Scientist: The target is a protein-tyrosine-phosphatase from Thermanaerothrix, possibly one domain of it. Such enzymes remove phosphate from tyrosines.
Target sequence: MPVVLFVCTANRVRSPMAAEMFRALLKQKRNDWRHWQVESAGTWAMPGQPVVGEVQSVLARYGLDVSSHRSREVNGDILARADLILVMEKNQREALCVEYPEHCSRIYLLTEMTGQAHNVPDPIGGSLADYEQAAVLIQSLLEEGFERIVALTLQHARERNIASGKE
The binder is a nanobody, numbered straight along its chain rather than by an antibody scheme.
Starting binder sequence: DVQLQESGGGLVQAGGSLRLSCAASGSISSFRPLGWWRQAPGKEREFVARIRSDGSTVLADSVKGRFTISIDSAENTLALQMNRLKPEDTAVYYCFAPRDRDYWGQGTQVTVSS

This is the structural model for those sequences.
Amino acid sequence: MPVVLFVCTANRVRSPMAAEMFRALLKQKRNDWRHWQVESAGTWAMPGQPVVGEVQSVLARYGLDVSSHRSREVNGDILARADLILVMEKNQREALCVEYPEHCSRIYLLTEMTGQAHNVPDPIGGSLADYEQAAVLIQSLLEEGFERIVALTLQHARERNIASGKE
Amino acid sequence: DVQLQESGGGLVQAGGSLRLSCAASGSISSFRPLGWWRQAPGKEREFVARIRSDGSTVLADSVKGRFTISIDSAENTLALQMNRLKPEDTAVYYCFAPRDRDYWGQGTQVTVSS
């Protein structure tokens, strides 16, 4: 069962937004969407926090509901369950690869899914328009990078099954 | 609102030690994850150390084995013990706690002379 993990700083804005949007894209584009798990976490997340209110407002315009989201801090168990790990910033990848070198080969920038290598800016502390711009950017990255995200996730899931003796 | 205040910076010779403290407007343990960043002139801010929500610690590679991060429950402060200081450790050190927004202290200057 393929698992995609989105990671940002606090797990209250960018990563729950990306997770919910990607979940919607899976439903739209794939018949096997029910077999996918889409998760999120944060490198500096206080556990148990809801999304920032602006995120709920913005995602409602996409027909998406994130009111049940609760933040999680990244740890080894969360990373080990993921087949593909997509971070928002270069420093997040660098820190995770230092802390969890065994997972580094499955960690990419979200923008790398489109052939780029940029940070996805954090809108926290900004205006509602800043959150709207973040949503537009993330949606565009997920749409353009969709096939690469799927292919990498399935590749890593197959490699995990072979390593564990599962077919 | 969260208020963070650093102290303990200063001038020290290479090889020396300093201890930084960060006080918060509340129980320091309730602000985990929290930690330290530093910024040298003309450079971007750089991660130094953090305490995770479960109390475990993470240190940047550049300071591992020299710096220790801890919570001092008696003083209700976050501490950064900096040993075997090098000139490249010269920076303004910031206490940081991301919550409903990013909270930064005002910073404390650490200067390491050769």
How does it sit?

Colleague: First, a caution: every structure and every binding outcome here is computed, and none is measured. In the model, target W44 is the hub. Binder P33 in CDR1, W37 and F47 in the framework, R50 in CDR2, and F96 and P98 in CDR3 all lie against it. R50 and R52 form salt bridges with target E99, and R52 also hydrogen-bonds to target Y100. S53 reaches target P47 and E73. In CDR3, D102 lies near target D122, which carries the same charge.

Scientist: Trial 1 combines S30->G + S53->R + D102->Q. Is the variant a tighter or a looser binder than the parent?

Colleague: Looser, by prediction, so the parent stays. S30 has only a slight contact with target M46. S53 touches P47 and hydrogen-bonds to E73 through both its backbone and its side chain. The variant's placement is uncertain, so no new contacts can be read. Charge doesn't explain the loss: R53 could suit E73, and Q102 removes the like charge near D122.

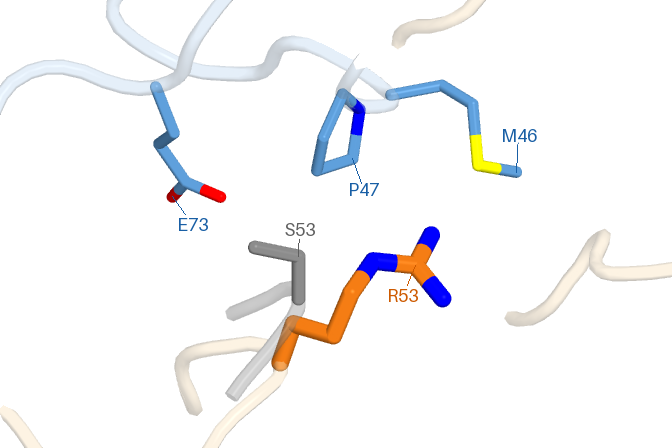
S53->R in close-up, with the old side chain gray, the new one orange, and target residues M46, P47 and E73 blue. Only one of the repeated predictions is pictured each time, with dashes for its possible hydrogen bonds; the discussion ignores those that don't recur across predictions.

Scientist: Trial 2 is P33->V + R52->K + D54->N + V58->T. True or false: it costs the binder some of its binding?

Colleague: True; binding is predicted to be lost, and the parent is unchanged. P33 lies against target W44, A45 and M46, V58 against E99, and D54 only grazes E73. R52 contacts E73, pairs with E99 and hydrogen-bonds to Y100. The model doesn't settle on a placement for the variant. Perhaps K52, though still positive, can't replace all that R52 does, but four substitutions together can't show it.

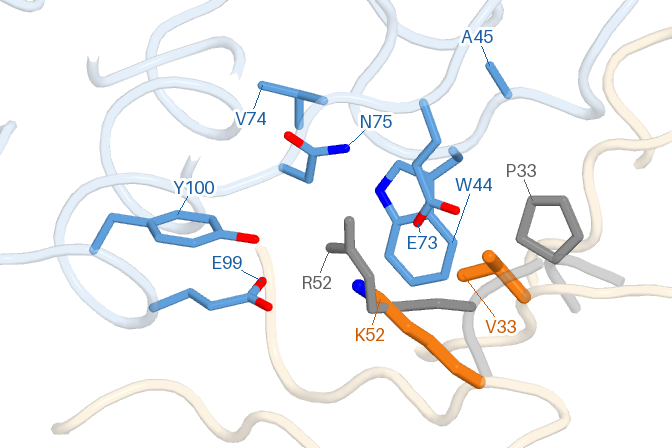
R52->K and P33->V, shown with target residues W44, A45, E73, V74, N75, E99 and Y100.

Scientist: Trial 3: L34->I + S53->Y + P98->A. Keep or toss, binding-wise?

Colleague: Keep; predicted binding improves, and all three substitutions go into the parent. Y53 now covers target M46 as well as P47. It keeps the backbone hydrogen bond to E73 but loses the side-chain one. A98 makes only light contact with T9, A10 and W44, while the unchanged F96 gains T9. I34 grazes W44 just as L34 did. A likely contributor is the larger aromatic surface of Y53 against M46 and P47.

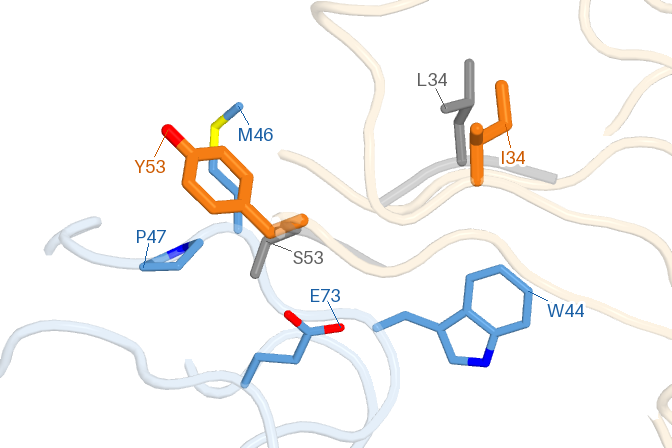
S53->Y and L34->I beside target residues W44, M46, P47 and E73.

Scientist: Trial 4 takes that parent and adds I34->V + R52->T + F96->W. Is this an affinity-maturing change?

Colleague: No, it is predicted to erode affinity, and by a lot. The parent stays. R52 holds the salt bridge with target E99, and F96 lies against T9 and W44. The variant has no reliable placement. Threonine carries no charge, so T52 can't form that salt bridge, which probably hurts. The share due to W96 or V34 is unknown.

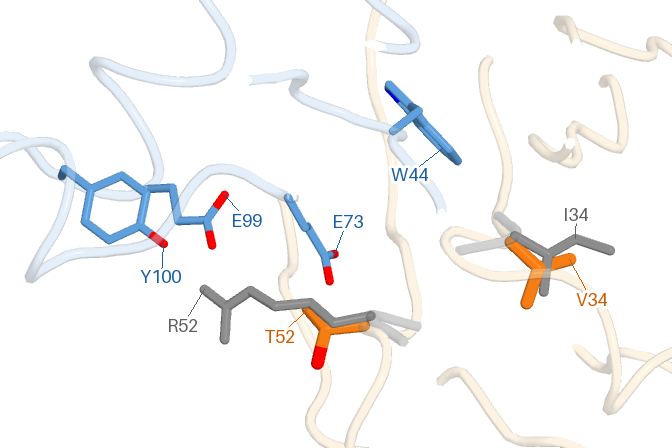
R52->T and I34->V, with the variant laid onto the earlier design's pose, near target residues W44, E73, E99 and Y100.

Scientist: Trial 5 changes CDR1 and CDR3: R32->W + P33->S + D100->E + D102->E. Tighter or looser than the parent?

Colleague: Tighter, with a large predicted gain, so all four are carried forward. R32 only brushes target M46. W32 lies across W44, A45, M46, P47 and E73, and its side chain hydrogen-bonds to E73 and to the backbone of A45. S33 keeps W44 but gives up A45. E102 leaves D122 for T9, with a hydrogen bond, and W44, though it now has E89's like charge nearby. E100 has only slight contacts.

The whole pose shifts too. W37 reaches E94 and A95, and E44 pairs with K90, while F47 leaves W44, R50 loses its hydrogen bond to T43's backbone, and R52 no longer touches E73. W32's broad aromatic surface probably matters, but the four aren't separated.

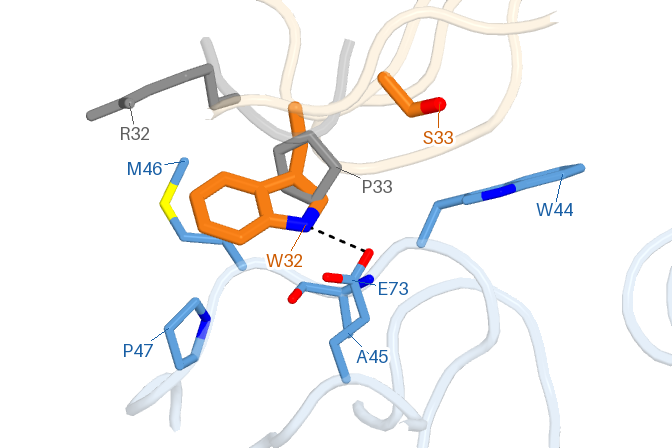
R32->W and P33->S with target residues W44, A45, M46, P47 and E73.

Scientist: Trial 6: F96->W + R99->I + R101->Y. True or false: it costs the binder some binding?

Colleague: True, and the predicted loss is large; the parent stays. Oddly, the direct contacts mostly survive: W96 still meets target W44, and Y101 still meets I124. I99 trades a faint touch on W44 for one on M46. The losses lie elsewhere. F47 drops its backbone hydrogen bond to E94, R50 leaves W44, and R52 swaps E99 for E73. Binder E46 also ends up near E94, and that like-charge pairing may contribute.

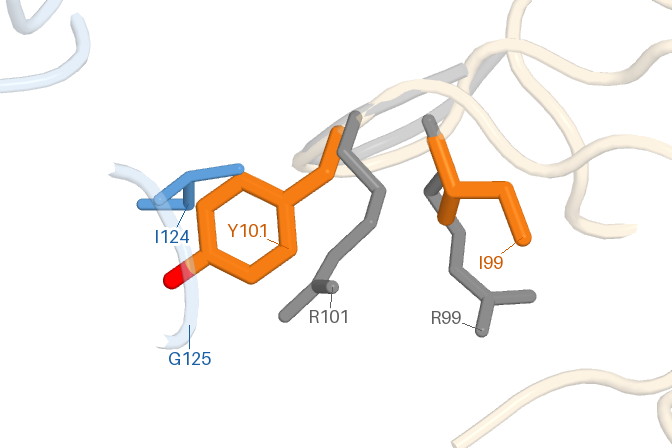
R101->Y and R99->I near target residues I124 and G125.

Scientist: Trial 7 is W32->T + R52->G + F96->Y. Keep or toss?

Colleague: Toss; predicted binding worsens greatly, and the parent is kept. W32 has its wide contact and two hydrogen bonds, R52 its salt bridge with target E99, and F96 its contact with W44. The variant can't be placed with confidence. T32 has no aromatic ring and G52 no charge, so either could plausibly cost binding. The trial doesn't say which does.

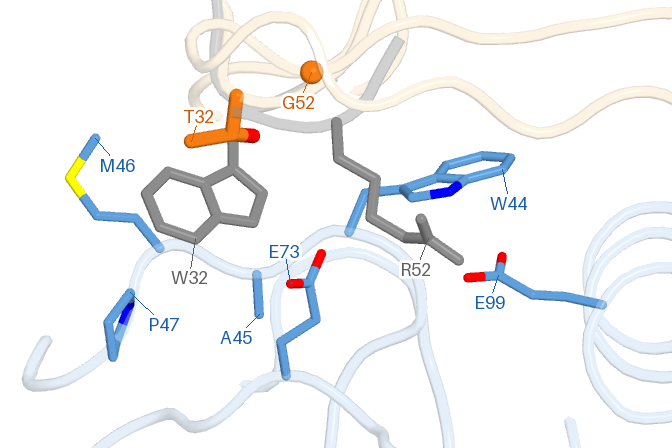
W32->T and R52->G, with the variant laid onto the earlier design's pose, around target residues W44, A45, M46, P47, E73 and E99.

Scientist: Trial 8: S33->G + L59->I + F96->Y. Does that mature affinity?

Colleague: No, it erodes affinity, again by a large predicted margin, and the parent stands. Y96 still lies against target W44, but G33 hardly meets it, and I59 loses L59's faint touch on V98. W32 suffers most: both hydrogen bonds and P47 go, and only A10 is gained. R50 picks up T43's backbone and a salt bridge with E73, which evidently doesn't compensate. Glycine's lack of a side chain at 33 may loosen this region.

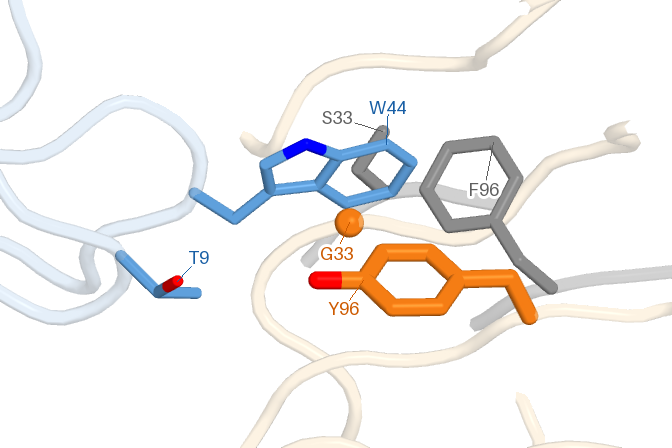
F96->Y and S33->G beside target residues T9 and W44.

Scientist: Trial 9: W32->R + E100->D + E102->D. Tighter or looser?

Colleague: Looser, by a large predicted margin; the parent remains. This restores three starting residues while keeping S33. The variant's pose is unreliable, so the contacts of W32 and E102, including the latter's hydrogen bond to target T9, can't be counted on. R32 lacks tryptophan's aromatic surface, a plausible part of the loss. The result suggests that trial 5's gain depends on something among these three.

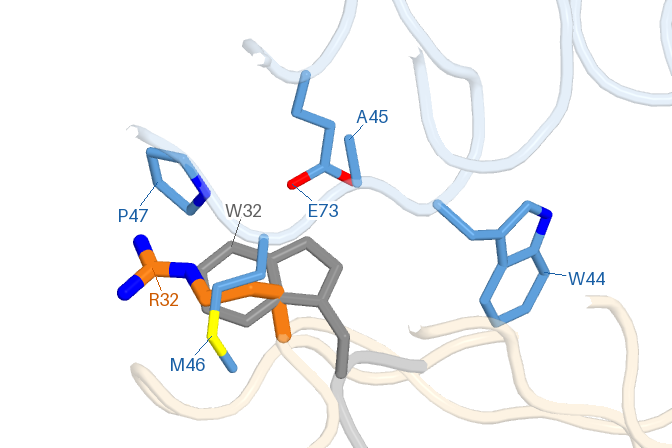
W32->R with target residues W44, A45, M46, P47 and E73.

Scientist: Trial 10 tries another aromatic: W32->Y + I34->L + V58->S + E102->H. True or false: binding is lost?

Colleague: True, and heavily, according to the prediction. The parent is unchanged. I34 has no steady contact to lose, but V58 lies against target E99, and E102 holds T9 and W44. No dependable pose emerges. Y32 is aromatic but smaller than tryptophan, so it may cover less of the surface around W44. S58 and H102 could matter as much.

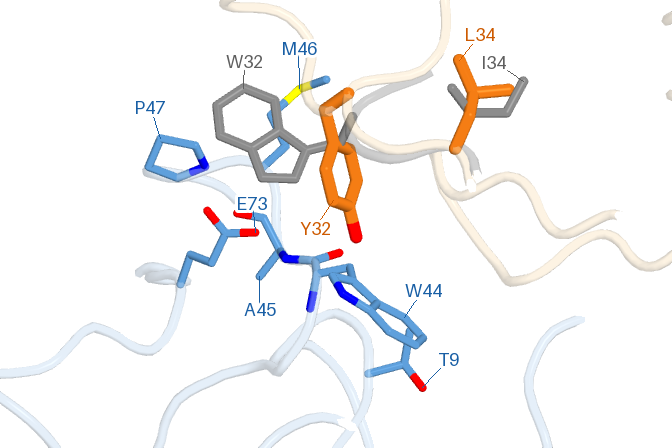
W32->Y and I34->L, with the variant laid onto the earlier design's pose, near target residues T9, W44, A45, M46, P47 and E73.

Scientist: Trial 11: R52->L + L59->R + R99->K + R101->G. Keep or toss?

Colleague: Toss; binding is expected to be much worse, so the parent stays. R52 pairs with target E99 and R101 rests on I124, while L59 and R99 have only faint contacts. The variant's placement is unclear. L52 is uncharged and can't keep the salt bridge, a reasonable partial explanation.

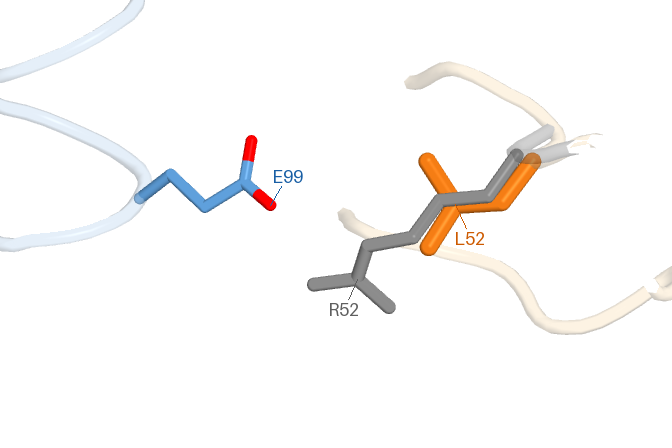
R52->L, with the variant laid onto the earlier design's pose, beside target residue E99.

Scientist: Trial 12: W32->L + S33->T + R101->Q. An affinity-maturing change?

Colleague: No, the model has affinity eroding strongly, and the parent holds. W32 and S33 both contact target W44, and R101 contacts I124; none of this can be traced in the variant's uncertain pose. L32 is hydrophobic but has no ring and can't hydrogen-bond through its side chain, so it probably can't stand in for W32.

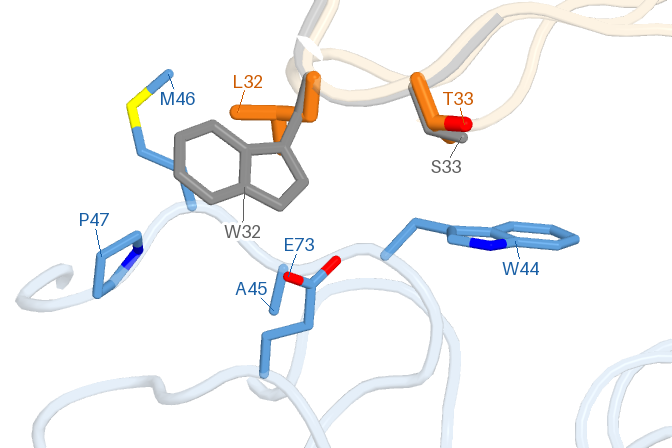
W32->L and S33->T, with the variant laid onto the earlier design's pose, near target residues W44, A45, M46, P47 and E73.

Scientist: Trial 13: I34->L + G35->L + V58->T. Tighter or looser than the parent?

Colleague: Tighter, by prediction, and all three join the parent. L34 has no steady target contact, just like I34. L35 gives a formerly silent position a contact with target W44, and T58 stays against E99. F47 also gains A95, and R50 gains a salt bridge with E73. The added hydrophobic surface of L35 is a likely contributor, though the trial doesn't isolate it.

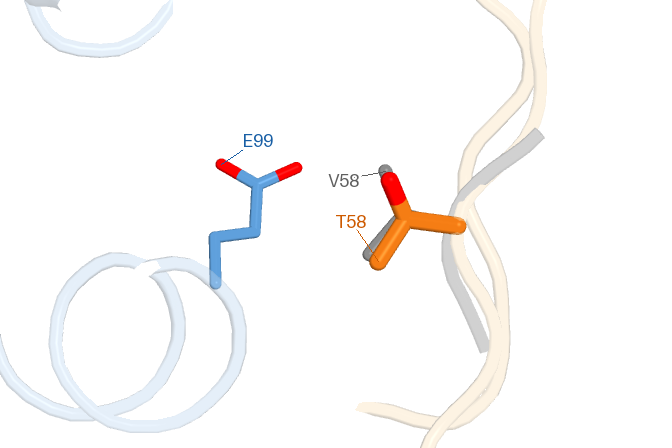
V58->T beside target residue E99.

Scientist: Trial 14: S33->D + L35->F + T58->A. True or false: it costs binding?

Colleague: True; the predicted loss is large, and the parent stays. S33 and L35 both touch target W44, and T58 touches E99. The variant has no trustworthy pose. D33 would put a negative charge where a small neutral residue meets an aromatic one, a possible penalty. F35 and A58 can't be judged separately.

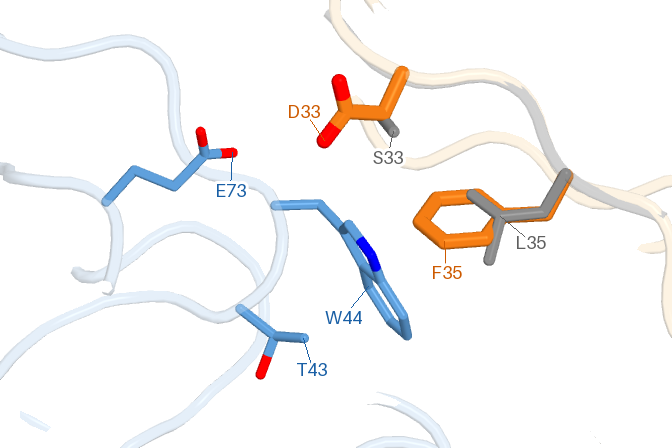
S33->D and L35->F, with the variant laid onto the earlier design's pose, near target residues T43, W44 and E73.

Scientist: Trial 15: S33->P + T58->V + A98->Y + E102->S. Keep or toss?

Colleague: Toss; predicted binding falls sharply, and the parent is retained. P33 and V58 are both starting residues. A98 lies against target W44, and E102 against T9 and W44. The variant's pose is again unsettled. Y98 is far bulkier than alanine and may not fit, but S102 also changes a contact residue, so the cause stays open.

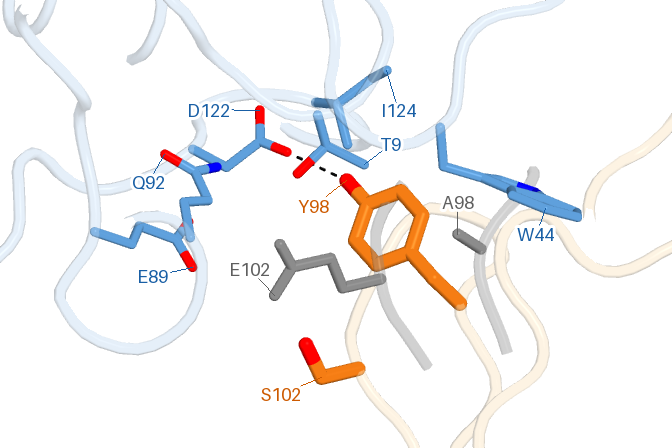
E102->S and A98->Y with target residues T9, W44, E89, Q92, D122 and I124.

Scientist: So which design comes out best?

Colleague: The parent from trial 13, predicted to bind far better than the start. It differs by R32->W, P33->S, G35->L, S53->Y, V58->T, P98->A, D100->E and D102->E.
Final binder sequence: DVQLQESGGGLVQAGGSLRLSCAASGSISSFWSLLWWRQAPGKEREFVARIRYDGSTTLADSVKGRFTISIDSAENTLALQMNRLKPEDTAVYYCFAAREREYWGQGTQVTVSS

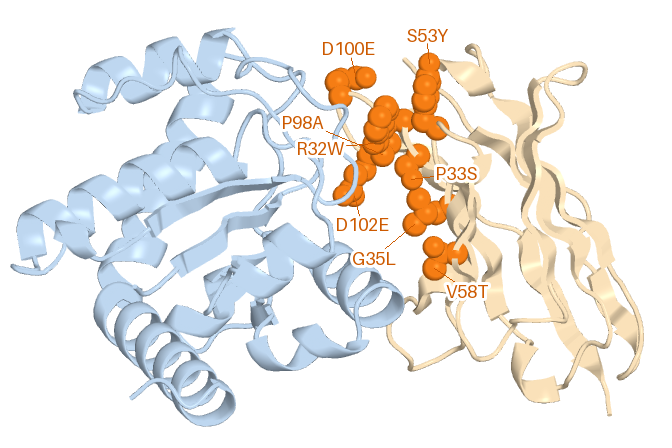
The whole final complex, with the target pale blue, the binder pale orange, and side chains that differ from the start as orange spheres.

Scientist: What does this target want from a binder?

Colleague: The predictions favor a broad aromatic at 32, over target W44 to P47 and E73: R, T, Y and L there all appear in losing variants. Around W44 they favor small S33, hydrophobic L35, small A98 and F96. W or Y at 96 loses each time, even when contact with W44 survives.

Facing the target's acidic E73 and E99, they favor arginine at 50 and 52. R50 is never varied, while K, T, G and L at 52 all sit in losing variants. E102 suits T9 despite E89 nearby, and D, H and S do worse in company. T58 keeps E99 in reach, as V58 does. Y53 arrives with a gain but isn't among the final contacts, so its value is unsure.

What to avoid is giving up W32's surface or R52's charge, or adding negative charge near E94 or at 33. Most of these substitutions were tried in groups, so these are leanings, not proofs.